The target is an alternate signal-mediated exported protein of the RER_14450 family from Cellulomonas, possibly a single domain of it: MNKKTKGIIAGTAGIALLAGGATFATWSDSATQNGGVITSGNLDIEPVGAPTWYDVSADRTDGGAVTPVTNLPAHTVDLTQWKIVPGDRAEATYSFDVKLEGDNLAAKLDLSNFPSLAANGATASYKVYDKDAAEITSKVVGGKLTFVGGDAGPSLKNASNVVVDGATGPGGAAIADVHVVVTVDFAADRRENVQADVFTLGQVGVSLTQVRGSAEVAGF

The starting design is a 65-residue minibinder with three helices: SSIFEKFFEEFKELLEENKGDPKMLTRLYIHSQLVLNELYLKFGDEEKVNEYAKKYKKVLKEVQQ

Modelled complex:
Amino acid sequence: MNKKTKGIIAGTAGIALLAGGATFATWSDSATQNGGVITSGNLDIEPVGAPTWYDVSADRTDGGAVTPVTNLPAHTVDLTQWKIVPGDRAEATYSFDVKLEGDNLAAKLDLSNFPSLAANGATASYKVYDKDAAEITSKVVGGKLTFVGGDAGPSLKNASNVVVDGATGPGGAAIADVHVVVTVDFAADRRENVQADVFTLGQVGVSLTQVRGSAEVAGF
Amino acid sequence: SSIFEKFFEEFKELLEENKGDPKMLTRLYIHSQLVLNELYLKFGDEEKVNEYAKKYKKVLKEVQQ
């Protein structure tokens, strides 16, 4: 890692904290592992940016924006002001930086509160992508995604359904380790106010729980 | 200069330093788009966001060549 770049990306993380993501529930985690003079593993999760909703309906070519992970032509929308047309599709990206230090540590990111429902002509679902924008939705087991640290041994890193946490980005930046992309499809005959349904979806949260890798990773 | 230009200059430097690492270029590009989204939420300037989105994409393509 290059010392020259250490401060550049950190500035972008500061902006993410100031954005005030109204669509997330309270974040909670615990990384305190040592009650003495010995440094222990660190466990933390931080949002990277705030979710921005995009209109990704098939006939949108005028926005000039592109969705950050799925790379679709789009324009940003404020869901509180957006008048939904039957057949519209909306998308938001929830990105997280997972910090996990320790040879034998794993962490489970609980995604159970992300929307996966159909109601009143609207269908919400999510897909999960890794830091390289590869889809890893199939690695979600029981609503949870398992991370292991970059310092973990090969048996943990090569286990089924794990994501290897990145240590840090260039300059110590909080580059996202995971992206959760929520899609809401509005049926052609929907007539009700969609804003209420979207507000319900906007109150999602995640939790991160430390576990011992040997207990939670198959083939250990 | 503007905060948009400051972050764009930082992005160009990071791309150049990592031009031999295609995965890192992808991560940096996604991060830049998340930063632009934050700037949009903070300032509401859609025209400037679109302007810089094009600049980020153009520089990424230049570095990948």

The binder's helix 1 lies against the target's N-terminal stretch, from T5 to I15. Helix 2 supplies most of the interface, meeting the target at T12, along the loop from V48 to Y54, and at P68, T76, K131, D132, P170 and I175. Helix 3 touches the target's G64.

Nothing here has been tested at the bench: the structures and all effects on binding are model predictions. Each mutant is made from the running best and compared with it.

## Positions 7 and 38

What happens when F7A in helix 1 is combined with E38I in helix 2? Predicted affinity decreases sharply. In the starting design, both side chains rest against the target's I15, and E38 also reaches A16 and G49. The mutant cannot be placed on the target with confidence. Alanine removes an aromatic ring, while isoleucine replaces a flexible acid with a branched hydrocarbon; either could be responsible.

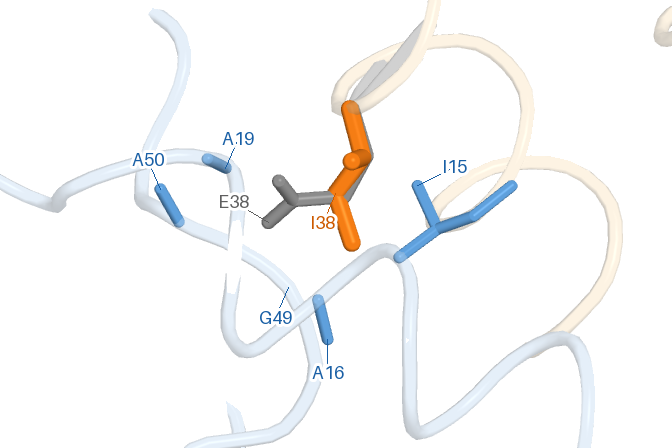
E38I overlaid on the earlier pose near target I15, A16 and G49, with the old side chain gray, the new one orange and target residues blue. These views use one predicted model apiece and draw its polar contacts as dashes; the text goes by what most predictions agree on, which may be fewer bonds.

## Positions 18 and 37

How does the binder fare with N18G in helix 1 and N37Y in helix 2? Computed binding goes far down, with no reliable binding mode. N18 only grazes the target's P170, whereas N37 sits against T52 and hydrogen-bonds to Y54. Tyrosine may be too large for that polar contact, and glycine may loosen helix 1, but the two effects cannot be separated.

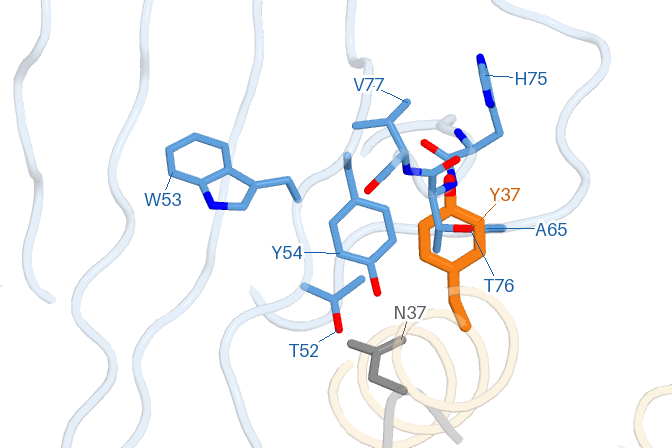
N37Y superimposed on the earlier pose, among target T52, Y54 and T76.

## Position 14

What does L14Y do in helix 1? It is predicted to impair binding severely. The binder's leucine lies against the target's T5 and I9, and with tyrosine the placement of the binder becomes uncertain. A larger, more rigid side chain may fit that spot poorly. The starting design remains the running best.

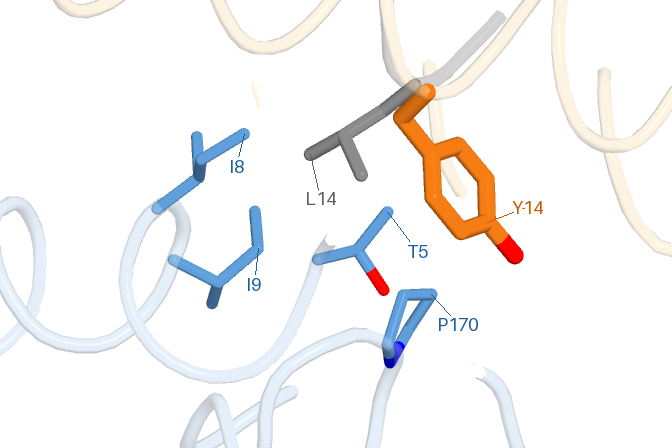
L14Y overlaid on the earlier pose, beside target T5, I9 and P170.

## Positions 14 and 37

And if L14Y is accompanied by N37D in helix 2? Predicted affinity increases, and both substitutions enter the running best. The binder's Y14 rests on the target's P170, in place of leucine's contacts with T5 and I9. D37 keeps the hydrogen bond to Y54, packs against both Y54 and T52, and adds a backbone hydrogen bond with T52. Nearby, the binder's L34 gains contact with S95, and L41 with A50 and T52.

Aspartate is about the size of asparagine and a stronger hydrogen-bond acceptor, so it plausibly anchors this loop better. Since L14Y alone fares badly, N37D makes the difference between these two mutants, though its effect without the tyrosine is unknown.

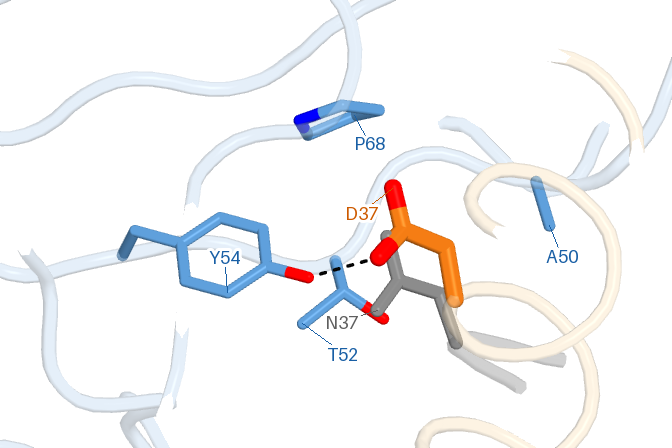
N37D with target A50, T52, Y54 and P68.

## Position 10

Does E10Q, which removes a charge from helix 1, matter? The predicted effect is strongly negative. In the running best, E10 has no persistent contact with the target, and neither does Q10. Yet the binder shifts: its R27 trades a salt bridge with the target's D132 for one with D177 and bonds to the backbone of A167, while its L41 loses T52. Local contacts do not explain why this happens.

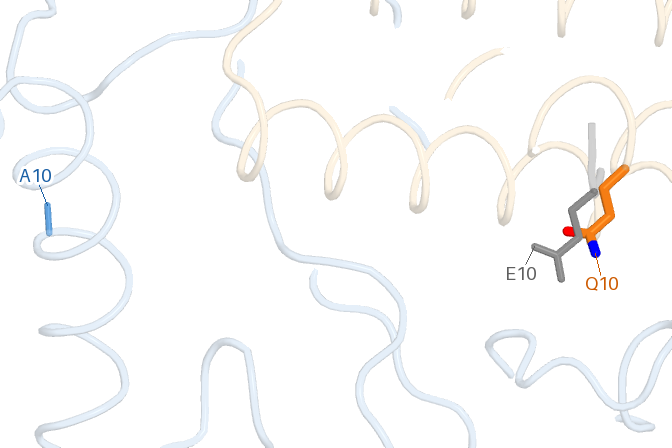
E10Q near target A10.

## Position 46

What follows from reversing a charge in helix 3 with E46K? Computed binding goes down. The binder's E46 hydrogen-bonds to the target's H75, whereas lysine merely brushes T76, and L41 again loses T52. A carboxylate can accept a hydrogen bond from histidine and a charged lysine cannot, which may account for the loss.

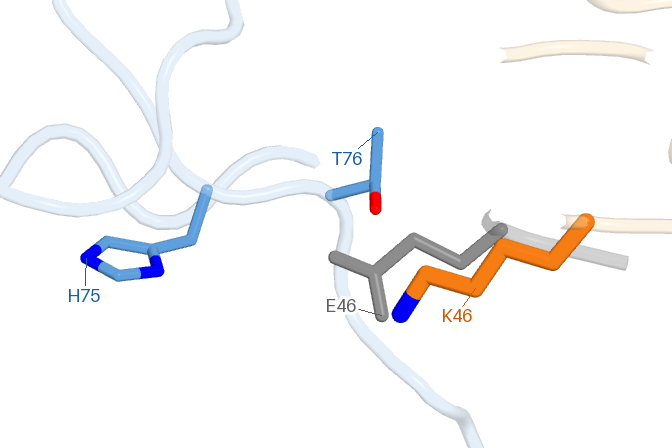
E46K beside target H75 and T76.

## Position 50

How about N50Y, one turn further along helix 3? Predicted affinity decreases steeply, and no dependable arrangement of the complex emerges. The binder's N50 packs against the target's G64. Because glycine has no side chain, this is a close approach to the backbone, which may leave little room for an aromatic ring.

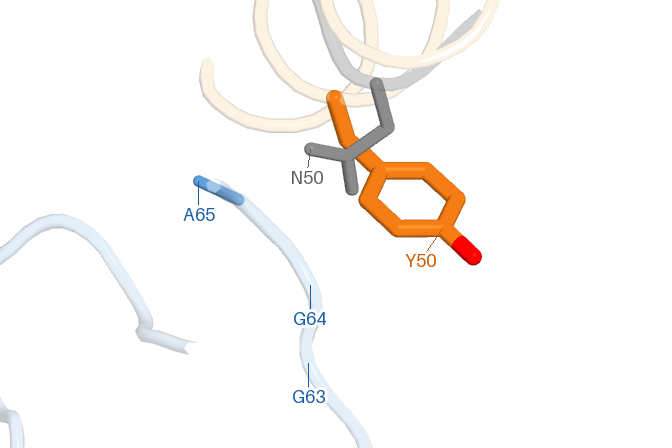
N50Y next to target G63, G64 and A65.

## Positions 30 and 31

What do the neighboring substitutions I30E and H31W do to helix 2? Together they are predicted to impair binding greatly, leaving the binder's position unresolved. I30 lightly touches the target's P68, V69, K131, A133 and H179, and H31 lies on I175. Glutamate brings charge into partly nonpolar surroundings and tryptophan adds bulk, so either or both may be at fault.

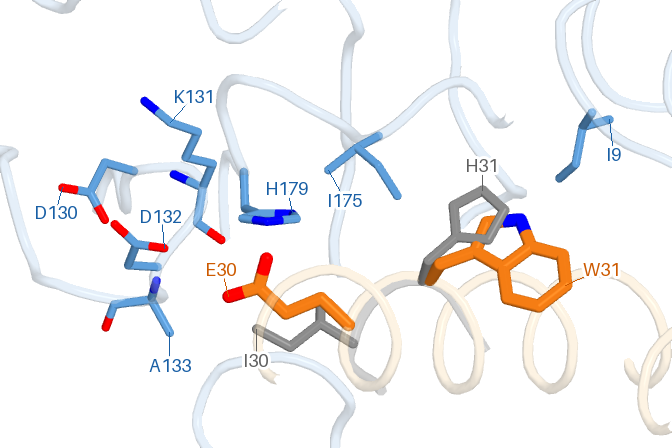
H31W and I30E laid onto the earlier pose, near target K131, A133, I175 and H179.

## The ring at position 14

What is the effect of Y14F, which removes only a hydroxyl from helix 1? The predicted effect is negative. Phenylalanine still lies on the target's P170 and also touches A10, while the binder's E10 picks up I9. Added contacts evidently need not help. The hydroxyl seems useful, perhaps because it suits a partly exposed site, but the contacts offer no clear explanation.

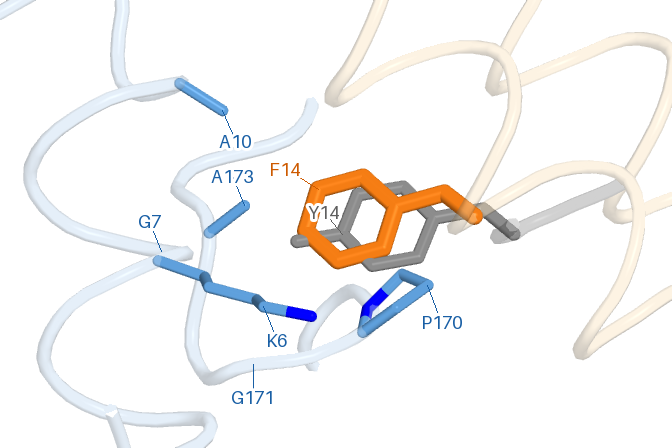
Y14F with target A10, P170 and G171.

## Position 30

How does I30Q behave in helix 2? Computed binding goes down drastically, and the mutant has no trustworthy placement. This time the change at position 30 stands alone and carries no charge. Although isoleucine touches the target only lightly, both polar replacements appear in much poorer designs. Its nonpolar side chain may fill the space near the target's P68, V69 and A133, or support the binder's own fold.

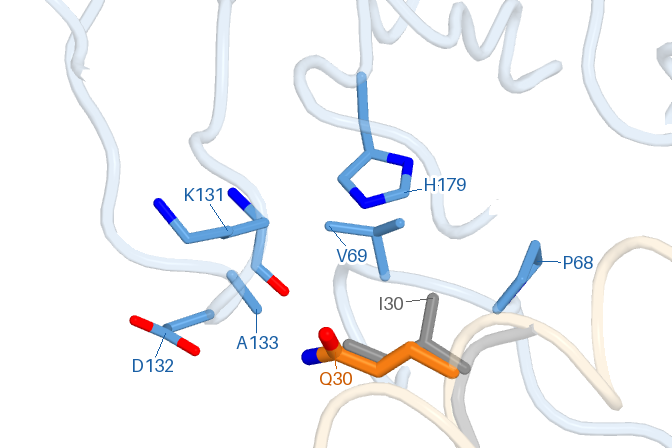
I30Q overlaid on the earlier pose, among target P68, V69, A133 and H179.

## Position 7

What comes of F7Q in helix 1? Predicted affinity decreases. In the running best F7 has no lasting target contact, nor does its replacement, but the binder moves. Its Y14 hydrogen-bonds to the backbone of the target's T168 and touches G169, and its H31 meets P170. Meanwhile, E38 loses A50 and L41 loses T52. The phenylalanine may act indirectly, by helping the binder's helices pack together.

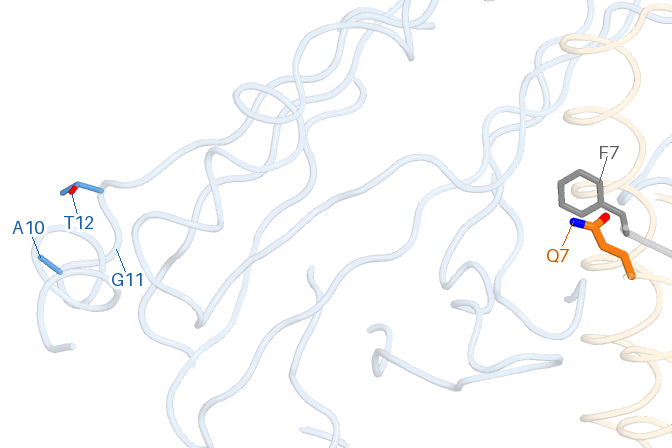
F7Q near target A10, G11 and T12.

## Positions 7 and 10

Where does pairing F7R with E10Q in helix 1 lead? The pair is predicted to impair binding, though less than E10Q alone. Neither position holds a steady target contact before or after. As the binder shifts, its R27 again leaves the target's D132 for D177, now also bonding to the backbone of A176, and its L28 loses P170. The contacts do not show why arginine softens the loss.

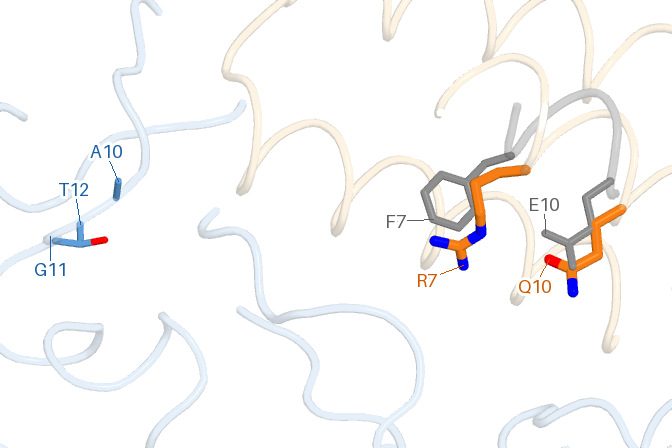
F7R and E10Q near target A10, G11 and T12.

## Positions 27 and 34

What about R27H together with L34F, both in helix 2? The predicted effect is heavily negative, with no convincing docked structure. The binder's R27 forms a salt bridge with the target's D132 and packs on I175 and K131, despite sharing the latter's charge. L34 nestles against V48, P68 and S95. Histidine is shorter and mostly neutral, so it probably cannot keep the bridge, and phenylalanine may crowd the leucine's site. Neither is tested alone.

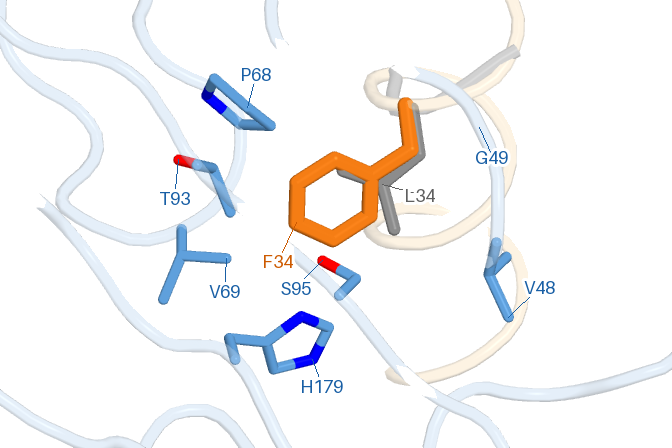
L34F superimposed on the earlier pose, with target V48, P68 and S95.

## An amide at position 46

How does E46Q in helix 3 compare? Computed binding goes down. Glutamine hydrogen-bonds to the target's T76 instead of H75, and the binder shifts, with R27 switching from D132 to D177 and E38 losing A50. Glutamine is nearly the same shape as glutamate, so this result and E46K together suggest that the negative charge matters.

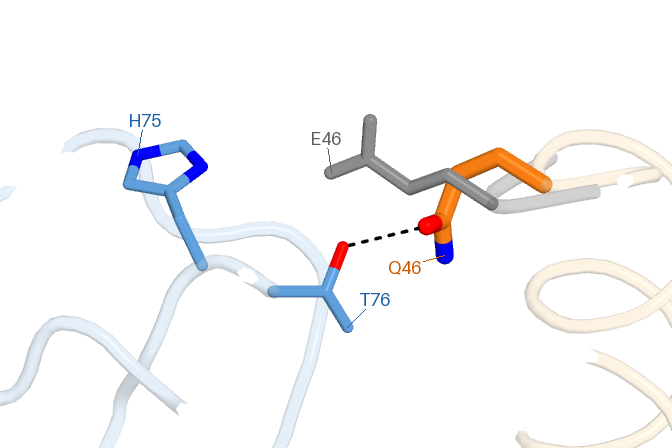
E46Q beside target H75 and T76.

## An acid at position 50

What does N50E bring to helix 3? It is predicted to improve binding, and it joins the running best. Glutamate keeps the contact with the target's G64 and extends it to A65. Longer than asparagine but slimmer and more flexible than tyrosine, it can plausibly lie along this surface without crowding it. No salt bridge appears, so the role of its charge is unclear.

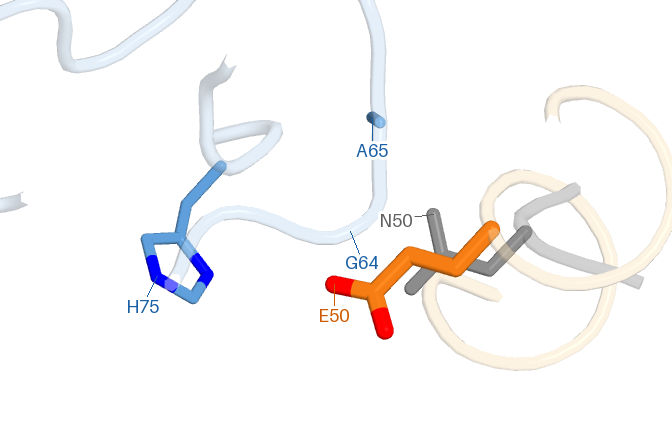
N50E with target G64, A65 and H75.

## What the target favors

The best design overall carries L14Y, N37D and N50E, with a confidently modelled interface and much stronger predicted binding than the start: SSIFEKFFEEFKEYLEENKGDPKMLTRLYIHSQLVLDELYLKFGDEEKVEEYAKKYKKVLKEVQQ

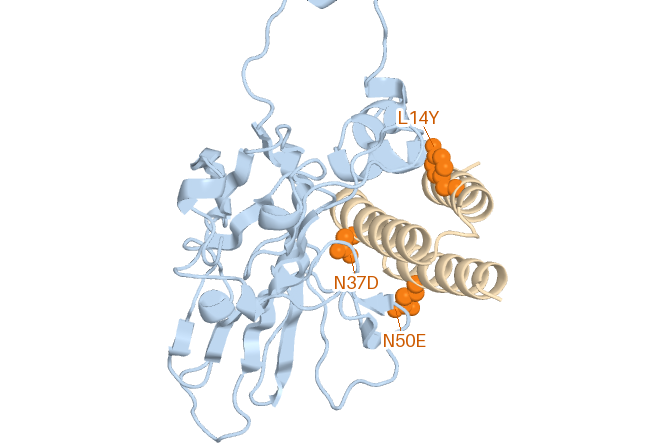
The final complex, with the target pale blue, the binder pale orange and the changed side chains as orange spheres.

The predictions favor an interface carried by helix 2, with a small acid at binder position 37 to hydrogen-bond with the target's T52 and Y54. Around it, the binder's E38, Y40 and L41 cover the loop from G49 to T52, L34 fits against V48 and P68, H31 lies on I175, and R27 pairs with D132. These neighbors belong to the best design, but none is tested individually.

On helix 3, the predictions favor glutamate both at position 46, facing the target's H75, and at position 50, along G64 and A65. On helix 1, they favor tyrosine at position 14 against the target's P170, provided D37 is present.

They argue against an aromatic ring at binder position 50, a polar side chain at 30 and loss of the acid at 46. Added bulk at 31, 34 or 37 is suspect, though seen only in double mutants. They also favor keeping F7 and E10, which influence predicted binding even without steady contact with the target.